# Side-chain swaps in an antibody Fv against a YqcC-like protein

The target is a YqcC-like domain-containing protein from Reinekea.

Target sequence: MSQDVCHLLDQCQALMERQNQWQTIAPLPRKLMSTAPFMVDTLSFLEWFQWVYIARLRALIEAGQPLPQGALVAPYAEESLKADGAENPELIALIRQLDELI

Starting Fv, numbered sequentially along each chain: VH: QVQLVQSGAEVKKPGASVKVSCKASGYDFFMYLIHWVRQAPGQRPEWMGWIYQFFGITKYSQKFQDRVNLTRDTSASTVFMELINLRFEDTAIYYCIRSRNGDPWGQGTLVTVSS VL: EIVLTQSPLSLPVTLGQPASISCRSSQDLTSSLGVIRLNWFQQRPGQSPRRLIYKGSNRASGVPDRFSGSGSGTDFTLRISRVEAEDIGVYYCMQSKGYTLTFGQGTRLEIK

This is the structural model for those sequences.
């Protein structure tokens, strides 16, 4: 399960890199300290996904810690990208697979 | 500690409505579905629907879609189940449940429909 | 709709003896990614259900190792290696494929 999750995370990164949506400069530390849901007050979905969700899952896997069982991110991803006029069915399909495995 | 705490038992007459609350704590309220099921005396649990609280998006079972409404108060980390036009056969314990993994269940809310 | 059928519906057992509960699904409960969407719950008298087994065979936190889940596809088994007095209650299988939840009829376990 952890290796399958790692593979999906790598696919998400590769897709975002091909789409020029993978950032190389992190958001300001203050933005990452938000307590709002999905840090919606300081981060876009793609920023939250890269710098919070992917980063956290990779850290948990590397540390041998449990993943967050039952979490469901695809509905937030799909609606947020739709609201921004930036629908991304290929990325959503990968996120649905992550939701399935976790 | 992850918890779902429900409102107290209710006694209702046929034709009335009921609104049961479920307060969540100890986890990221917006990253998980909340499901609602009910369990009539001596029966298996019966799925009523789910809510994704961030957007208030819902899905209902076909049996209940005309009578059930799921809502939330995001500032209170609370979801609500409203069932309208109550009948005697709606007498049951109503449960909220976090995620499709079913962990945890709320403590249950007995709703009794009697004349 | 996915229908779950449990057997037996009533299970009297002697303390210290094993118990086995079957759950059969009308549809394959394995996702395209190999995740088994079958769970087992214990409901003690007067209490809400408690998760015992998730994803087919994983014991939930705090569940004694005398409980085990097995099976795949459409046929699943909950096994208790040695029944104790506190195991009295009703046991349900539940499927969660497609995020709709359906339950078996329940198996009432009693000490004879």
């Amino acid at each position: 399960m952890s290796q399958d999750v790692c593979h999906l995370l790598d696919q998400c990164q590769a897709l975002m890199e091909r789409q020029n949506q993978w950032q190389t400069i992190a958001p300001l530390p203050r933005k990452l300290m938000s307590t709002a849901p999905f840090m919606v007050d300081t981060l876009s979905f793609l920023e939250w996904f890269q710098w919070v969700y992917i980063a956290r899952l990779r850290a948990l896997i590397e540390a041998g810690q449990p993943l967050p069982q039952g979490a469901l991110v695809a509905p937030y991803a799909e609606e947020s990208l739709k609201a921004d006029g930036a629908e991304n069915p290929e990325l959503i399909a990968l996120i649905r697979q992550l939701d399935e495995l976790i | 500690q992850v918890q779902l705490v429900q409102s107290g038992a209710e006694v209702k007459k046929p034709g009335a409505s009921v609104k049961v609350s479920c307060k969540a704590s100890g986890y990221d309220f917006f990253m998980y579905l909340i499901h609602w099921v009910r369990q009539a005396p001596g029966q298996r649990p019966e799925w009523m629907g789910w809510i994704y609280q961030f957007f208030g998006i819902t899905k209902y079972s076909q049996k209940f879609q005309d009578r059930v409404n799921l809502t939330r108060d995001t500032s209170a980390s609370t979801v609500f189940m409203e069932l309208i036009n109550l009948r005697f056969e709606d007498t049951a314990i109503y449960y909220c449940i976090r995620s499709r993994n079913g962990d945890p269940w709320g403590q249950g809310t007995l709703v009794t429909v009697s004349s | 709709e996915i229908v779950l059928t449990q057997s037996p519906l009533s299970l009297p057992v002697t303390l210290g003896q094993p118990a086995s509960i079957s759950c059969r699904s009308s549809q394959d409960l394995t996702s395209s990614l190999g995740v088994i969407r079958l769970n087992w719950f214990q409901q003690r008298p007067g209490q809400s259900p408690r998760r015992l087994i998730y994803k087919g065979s994983n014991r939930a936190s705090g569940v004694p190792d005398r409980f085990s889940g097995s099976g795949s596809g459409t046929d699943f088994t909950l096994r208790i290696s040695r029944v104790e007095a506190e195991d009295i209650g009703v046991y349900y299988c539940m499927q969660s494929k497609g995020y709709t939840l359906t339950f078996g009829q329940g198996t009432r376990l009693e000490i004879k």

All structures and binding effects here are computed, not measured, and may be mistaken.

## Heavy-chain position 30 and the target's C-terminal end

The first variant combines heavy-chain Phe30Gln with light-chain Arg37His, and binding is predicted to be impaired. Gln30 still lies against target Pro37, but without an aromatic face to offer the proline ring. His37 hydrogen-bonds to target Glu100, while the salt bridges to that glutamate from light-chain Arg37 and heavy-chain Arg100 both disappear. Either swap could be responsible, and the starting design remains the running best.

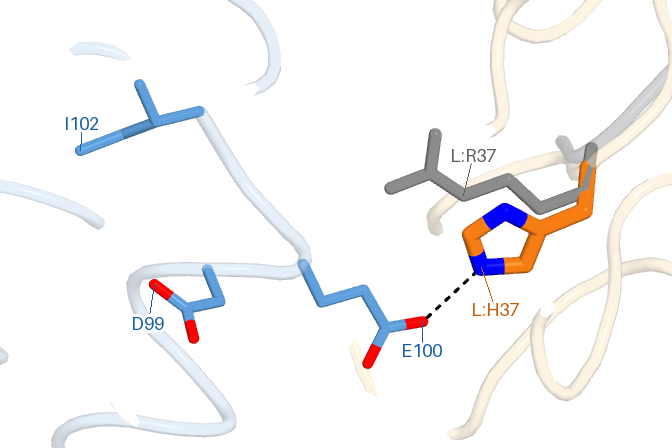
Light-chain Arg37His near target Asp99, Glu100 and Ile102, with the old side chain gray, the new one orange and the target's residues blue. These views use one predicted model apiece and draw its polar contacts as dashes; only those that persist from model to model count as bonds in the text.

Heavy-chain Phe30Glu is evaluated with light-chain Lys55Tyr, and the pair hurts predicted binding. Glu30 places a charge beside the nonpolar target Pro37. Lys55 had hydrogen-bonded to target Gln69 and the backbone of Leu101, whereas Tyr55 only rests against target Met1. Both changes are plausibly costly, and neither is kept.

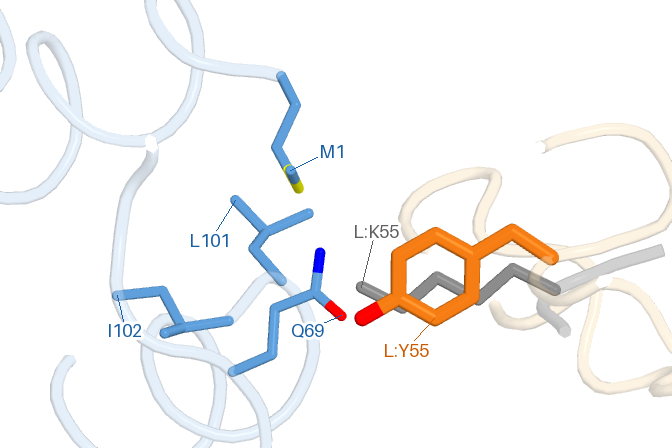
Light-chain Lys55Tyr with target Met1, Gln69, Leu101 and Ile102.

With heavy-chain Asn101His and light-chain Ser96Asn, modelled binding improves. Asn101, in the third heavy-chain loop, only grazed target Gln69 and Gly70. The larger histidine packs against Gln69 and hydrogen-bonds to the backbone of the target's last residue, Ile102. Light-chain Arg51 also gains a hydrogen bond to Gln69. Light-chain position 96 has no lasting target contact before or after, so histidine is the likelier contributor, though it is not tested alone. Both swaps enter the running best.

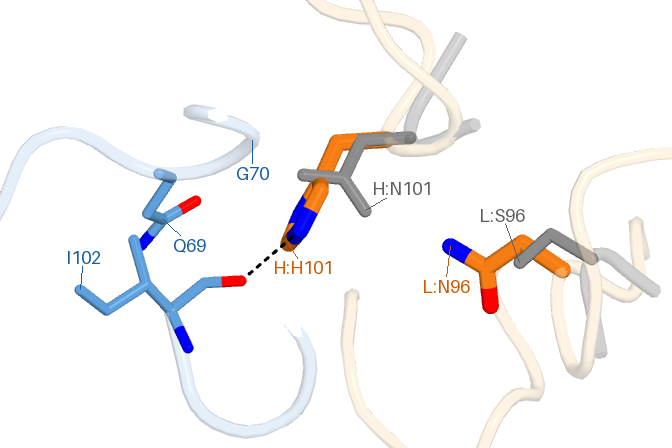
Heavy-chain Asn101His and light-chain Ser96Asn, with target Gln69, Gly70 and Ile102.

Under heavy-chain Phe54Met and light-chain Arg37Asn, binding is predicted to be improved. Flexible, nonpolar methionine covers the same target residues as the ring did: Pro37, Phe38, Val40 and Tyr76. Asn37 withdraws from the target, and both arginine salt bridges to target Glu100 are lost. The contacts do not explain the gain, but they suggest that these bridges are dispensable. This variant becomes the running best.

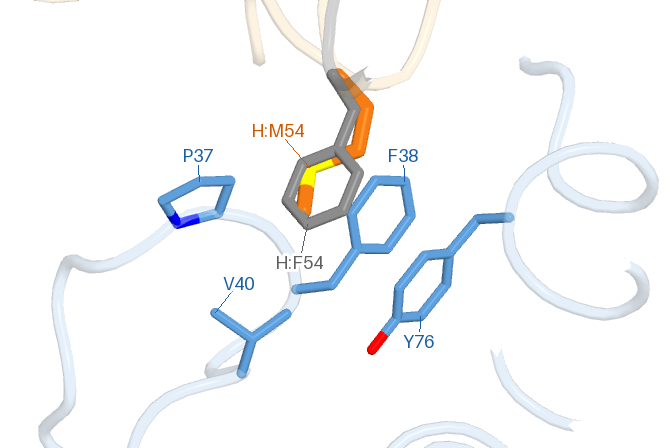
Heavy-chain Phe54Met with target Pro37, Phe38, Val40 and Tyr76.

Heavy-chain Phe30Tyr together with heavy-chain Arg100Asn neither helps nor hurts predicted binding. Tyr30 reaches target Phe38 as well as Pro37, and nearby heavy-chain Asp28 forms a salt bridge with target Arg56. However, Asn100 lacks the arginine's hydrogen bond to the backbone of target Glu100, and heavy-chain His101 loses its bond to target Ile102. Gains and losses may cancel. The running best is unchanged.

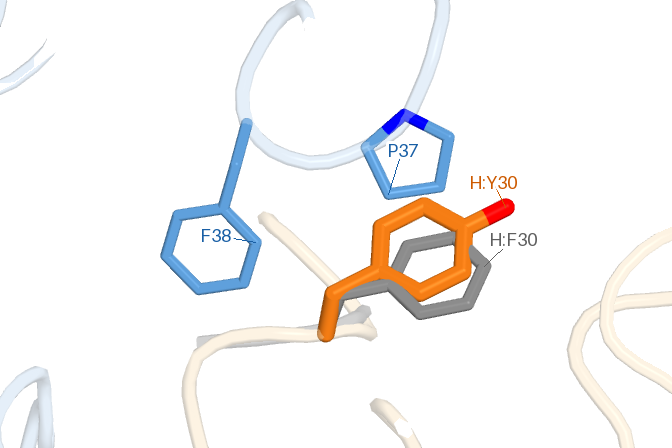
Heavy-chain Phe30Tyr with target Pro37 and Phe38.

## The second heavy-chain loop and its surroundings

For heavy-chain Tyr52Thr with light-chain Leu33Ile, predicted binding suffers severely. The complex no longer settles into a reliable arrangement, so new contacts cannot be read. Previously, Tyr52 hydrogen-bonded to the backbone of target Leu72 and packed against Leu72 and Pro75, while light-chain Leu33 lay on target Gln97, Glu100 and Leu101. Threonine keeps a hydroxyl but has far less reach, making it a more suspect change than exchanging leucine for its isomer. Both swaps are dropped.

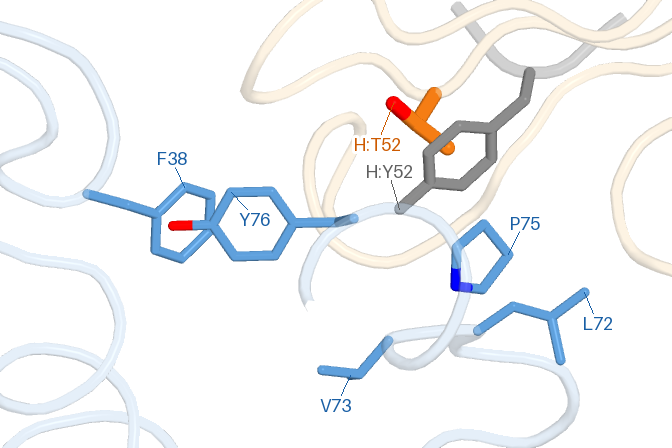
Heavy-chain Tyr52Thr with target Phe38, Leu72, Val73, Pro75 and Tyr76.

Binding is predicted to be preserved under heavy-chain Phe55Leu and light-chain Leu33Phe. Leu55 stays against target Glu79 and trades Tyr76 for Pro75 on the same helix. Light-chain Phe33 retains target Gln97 and Leu101 but leaves Glu100. Both sites appear to accept some reshaping of a hydrophobic side chain. With no gain, the running best stands.

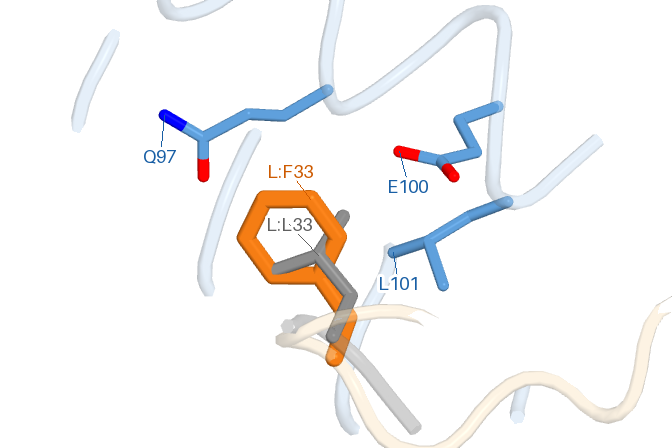
Light-chain Leu33Phe with target Gln97, Glu100 and Leu101.

The heavy-chain swaps Phe30Tyr, Gln53Pro, Met54Phe and Ile57Lys, evaluated together, help predicted binding. Tyr30 again adds target Phe38, accompanied by the bridge from heavy-chain Asp28 to target Arg56, and this time heavy-chain Arg100 is left in place. Phe54 returns to the patch methionine occupied. Positions 53 and 57 make no sustained target contact, although proline might stiffen the loop and lysine suits an exposed site. No single swap can take the credit, and all four pass into the running best.

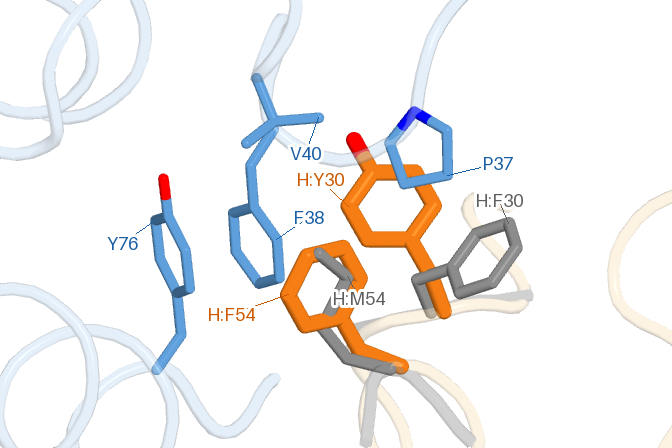
Heavy-chain Met54Phe and Phe30Tyr with target Pro37, Phe38, Val40 and Tyr76.

With heavy-chain Phe55Ile and Arg98Ser, modelled binding is essentially unaffected. Like leucine, Ile55 touches target Pro75 and Glu79, again suggesting that a ring is optional here. Ser98 gives up only a glancing contact with target Gln69. Heavy-chain Ser99 gains a hydrogen bond to the backbone of target Gly70, perhaps offsetting losses that include the salt bridge to target Arg56. Neither swap is carried forward.

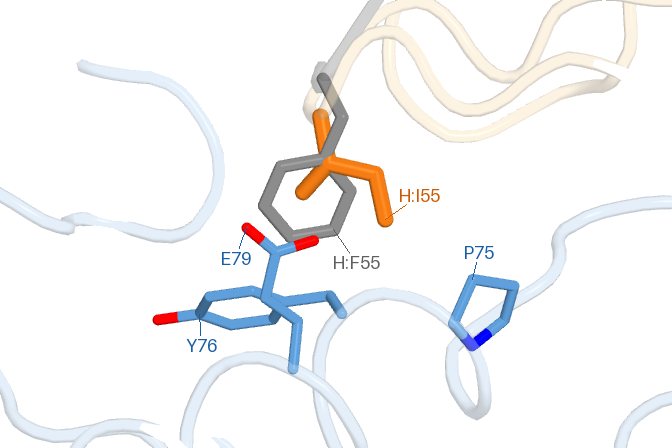
Heavy-chain Phe55Ile with target Pro75, Tyr76 and Glu79.

## The first loops of the two chains

Under heavy-chain Tyr30Gly and Tyr32Glu, predicted binding is greatly impaired. Glycine has no side chain to cover target Pro37 and Phe38, and the bridge to target Arg56 also goes. Glu32 still meets target Gly70 and Ala71, but these small residues offer no positive charge to balance it. Stripping two rings from one loop probably removes much of its packing surface. The running best keeps both tyrosines.

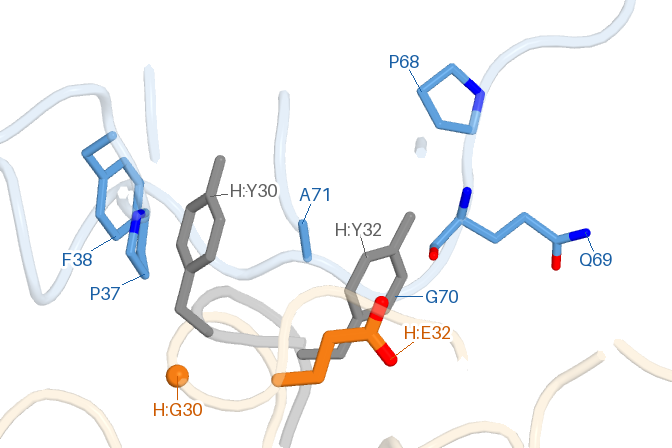
Heavy-chain Tyr32Glu and Tyr30Gly with target Pro37, Phe38 and Pro68 through Ala71.

Heavy-chain Leu33Tyr, Phe54Trp and Arg98Lys, combined with light-chain Leu33Ile, hurt predicted binding. Each new side chain meets the same target residues as its predecessor. Yet heavy-chain Tyr52 stops packing against target Leu72, and heavy-chain Met31 leaves target Trp48, so the bulkier rings may be displacing their neighbors. The variant is set aside. Light-chain Ile33 sits normally here, which points further toward Tyr52Thr as the cause of the earlier collapse.

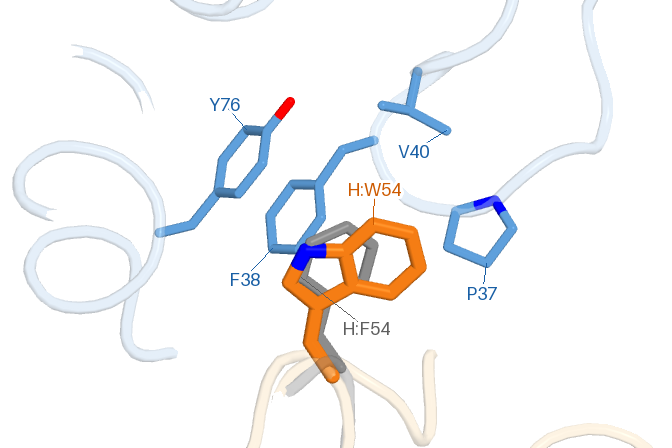
Heavy-chain Phe54Trp with target Pro37, Phe38, Val40 and Tyr76.

For heavy-chain Tyr52Val with light-chain Leu33Trp, modelled binding suffers heavily. Val52 retains target Pro75 but loses both the packing and the backbone hydrogen bond at Leu72. Trp33 spreads onto target Asp4, His7 and Leu8 and hydrogen-bonds to Gln97, while light-chain Ser31 loses its bond to target Glu100. Both variants that shorten Tyr52 fare very poorly, suggesting that it is an anchor, although tryptophan may add its own cost. Neither swap is retained.

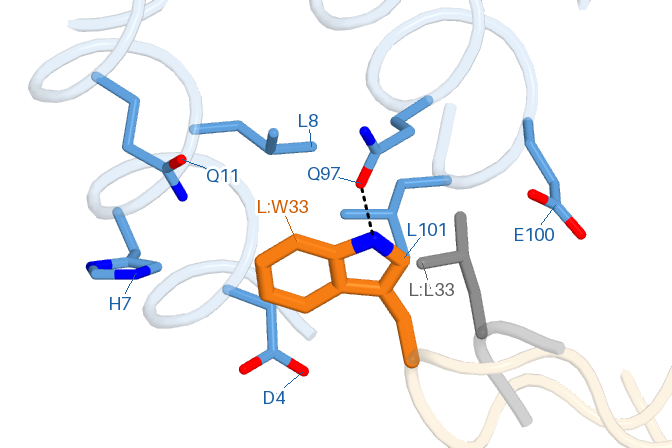
Light-chain Leu33Trp with target Asp4, His7, Leu8, Gln11, Gln97, Glu100 and Leu101.

Binding under heavy-chain Leu33Ile and light-chain Leu33Phe is predicted to be impaired. Heavy-chain Ile33, which branches closer to the backbone than leucine, hardly reaches target Leu72. Light-chain Phe33 now touches target Gln97 and Glu100 but misses Leu101. Since that phenylalanine was tolerated in an earlier pairing, looser packing at Leu72 is the likelier cause. The running best keeps both leucines.

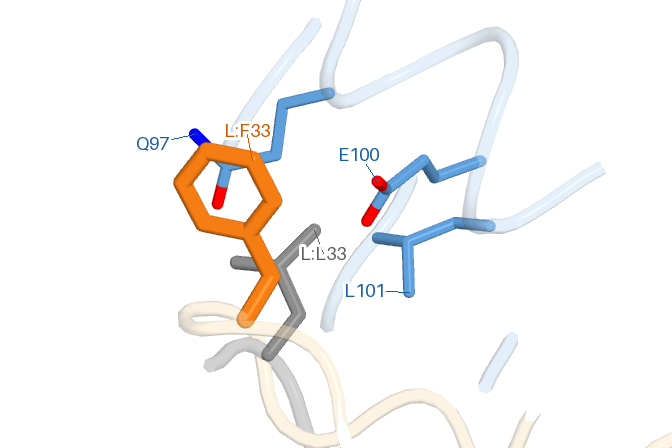
Light-chain Leu33Phe with target Gln97, Glu100 and Leu101.

Heavy-chain Tyr30Val, evaluated with light-chain Tyr54Ser, hurts predicted binding. Valine holds target Pro37 but not Phe38, and the bridge to target Arg56 is lost, consistent with a preference for a ring at position 30. Light-chain Tyr54, a framework residue, only brushed target Gln69. With serine in its place, heavy-chain His101 also leaves Gln69, so the tyrosine may have an indirect supporting role. The pair is discarded.

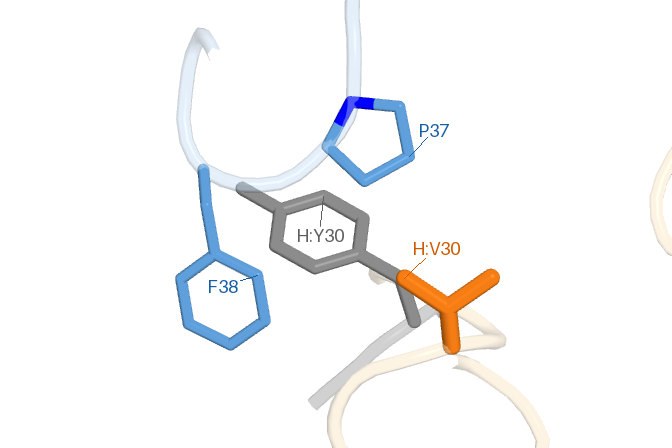
Heavy-chain Tyr30Val with target Pro37 and Phe38.

With heavy-chain Tyr32Leu, Phe55His and Arg100Lys plus light-chain Leu33Phe, modelled binding suffers. Leu32 still covers target Gly70 and Ala71, while the more polar His55 keeps target Glu79 but loses Tyr76. Lys100 hydrogen-bonds to the backbone of target Asp99, Glu100 and Ile102, and light-chain Phe33 extends to target Asp4 and Leu8. These additions apparently fail to offset the losses, which include the contacts with target Arg56 and between heavy-chain His101 and target Gln69. The running best is unchanged.

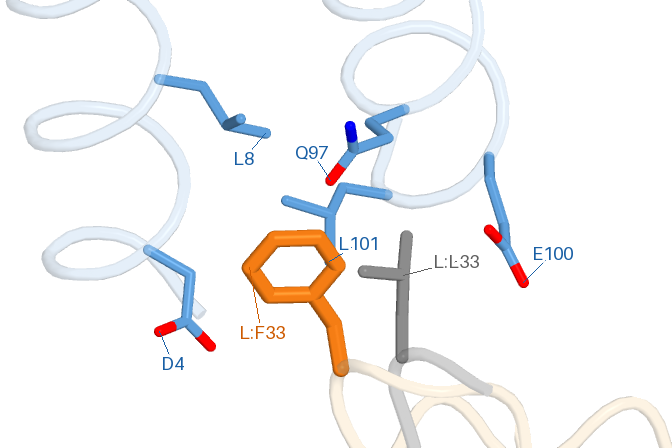
Light-chain Leu33Phe with target Asp4, Leu8, Gln97, Glu100 and Leu101.

## The assembled interface

The best design overall comes from the eighth variant. It carries heavy-chain Phe30Tyr, Gln53Pro, Ile57Lys and Asn101His, with light-chain Arg37Asn and Ser96Asn; heavy-chain position 54 is back to phenylalanine. Its interface is modelled with confidence, and its predicted binding is far better than that of the starting design.

Final Fv: VH: QVQLVQSGAEVKKPGASVKVSCKASGYDFYMYLIHWVRQAPGQRPEWMGWIYPFFGKTKYSQKFQDRVNLTRDTSASTVFMELINLRFEDTAIYYCIRSRHGDPWGQGTLVTVSS VL: EIVLTQSPLSLPVTLGQPASISCRSSQDLTSSLGVINLNWFQQRPGQSPRRLIYKGSNRASGVPDRFSGSGSGTDFTLRISRVEAEDIGVYYCMQNKGYTLTFGQGTRLEIK

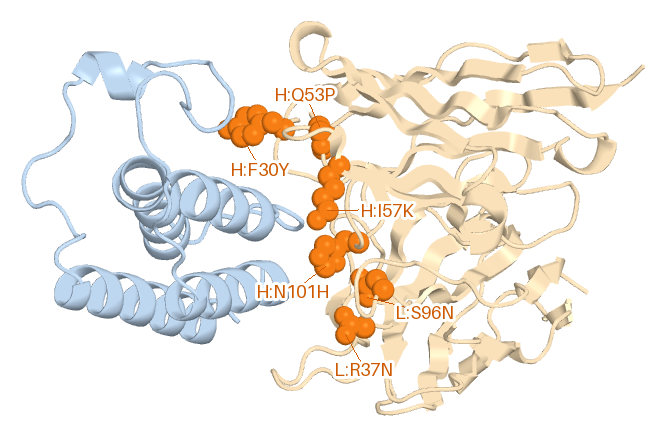
The final complex, with the target pale blue, the Fv pale orange and the side chains that differ from the start as orange spheres.

## What this target wants from a binder

Because the swaps come in groups, these preferences are inferences. The predictions favor close packing around target Leu72, with tyrosine at heavy-chain position 52 to reach its backbone and leucine at heavy-chain 33 against its side chain. Heavy-chain Met31, never varied, adds a backbone-to-backbone hydrogen bond there.

At target Pro37 and Phe38, they favor an aromatic residue at heavy-chain 30, preferably tyrosine, and phenylalanine or methionine at heavy-chain 54. Heavy-chain 32 does best as tyrosine over target Gly70 and Ala71, while heavy-chain 55 accepts phenylalanine, leucine or isoleucine.

Around target Gln69 and the C-terminal end, the favored arrangement has histidine at heavy-chain 101, lysine at light-chain 55 and a moderately sized hydrophobic residue such as leucine at light-chain 33. Salt bridges to target Glu100 appear unnecessary.

The predictions argue against shortening heavy-chain Tyr52, placing small or acidic residues at heavy-chain 30, putting an acid at heavy-chain 32, and adding bulk to sites that are already well filled.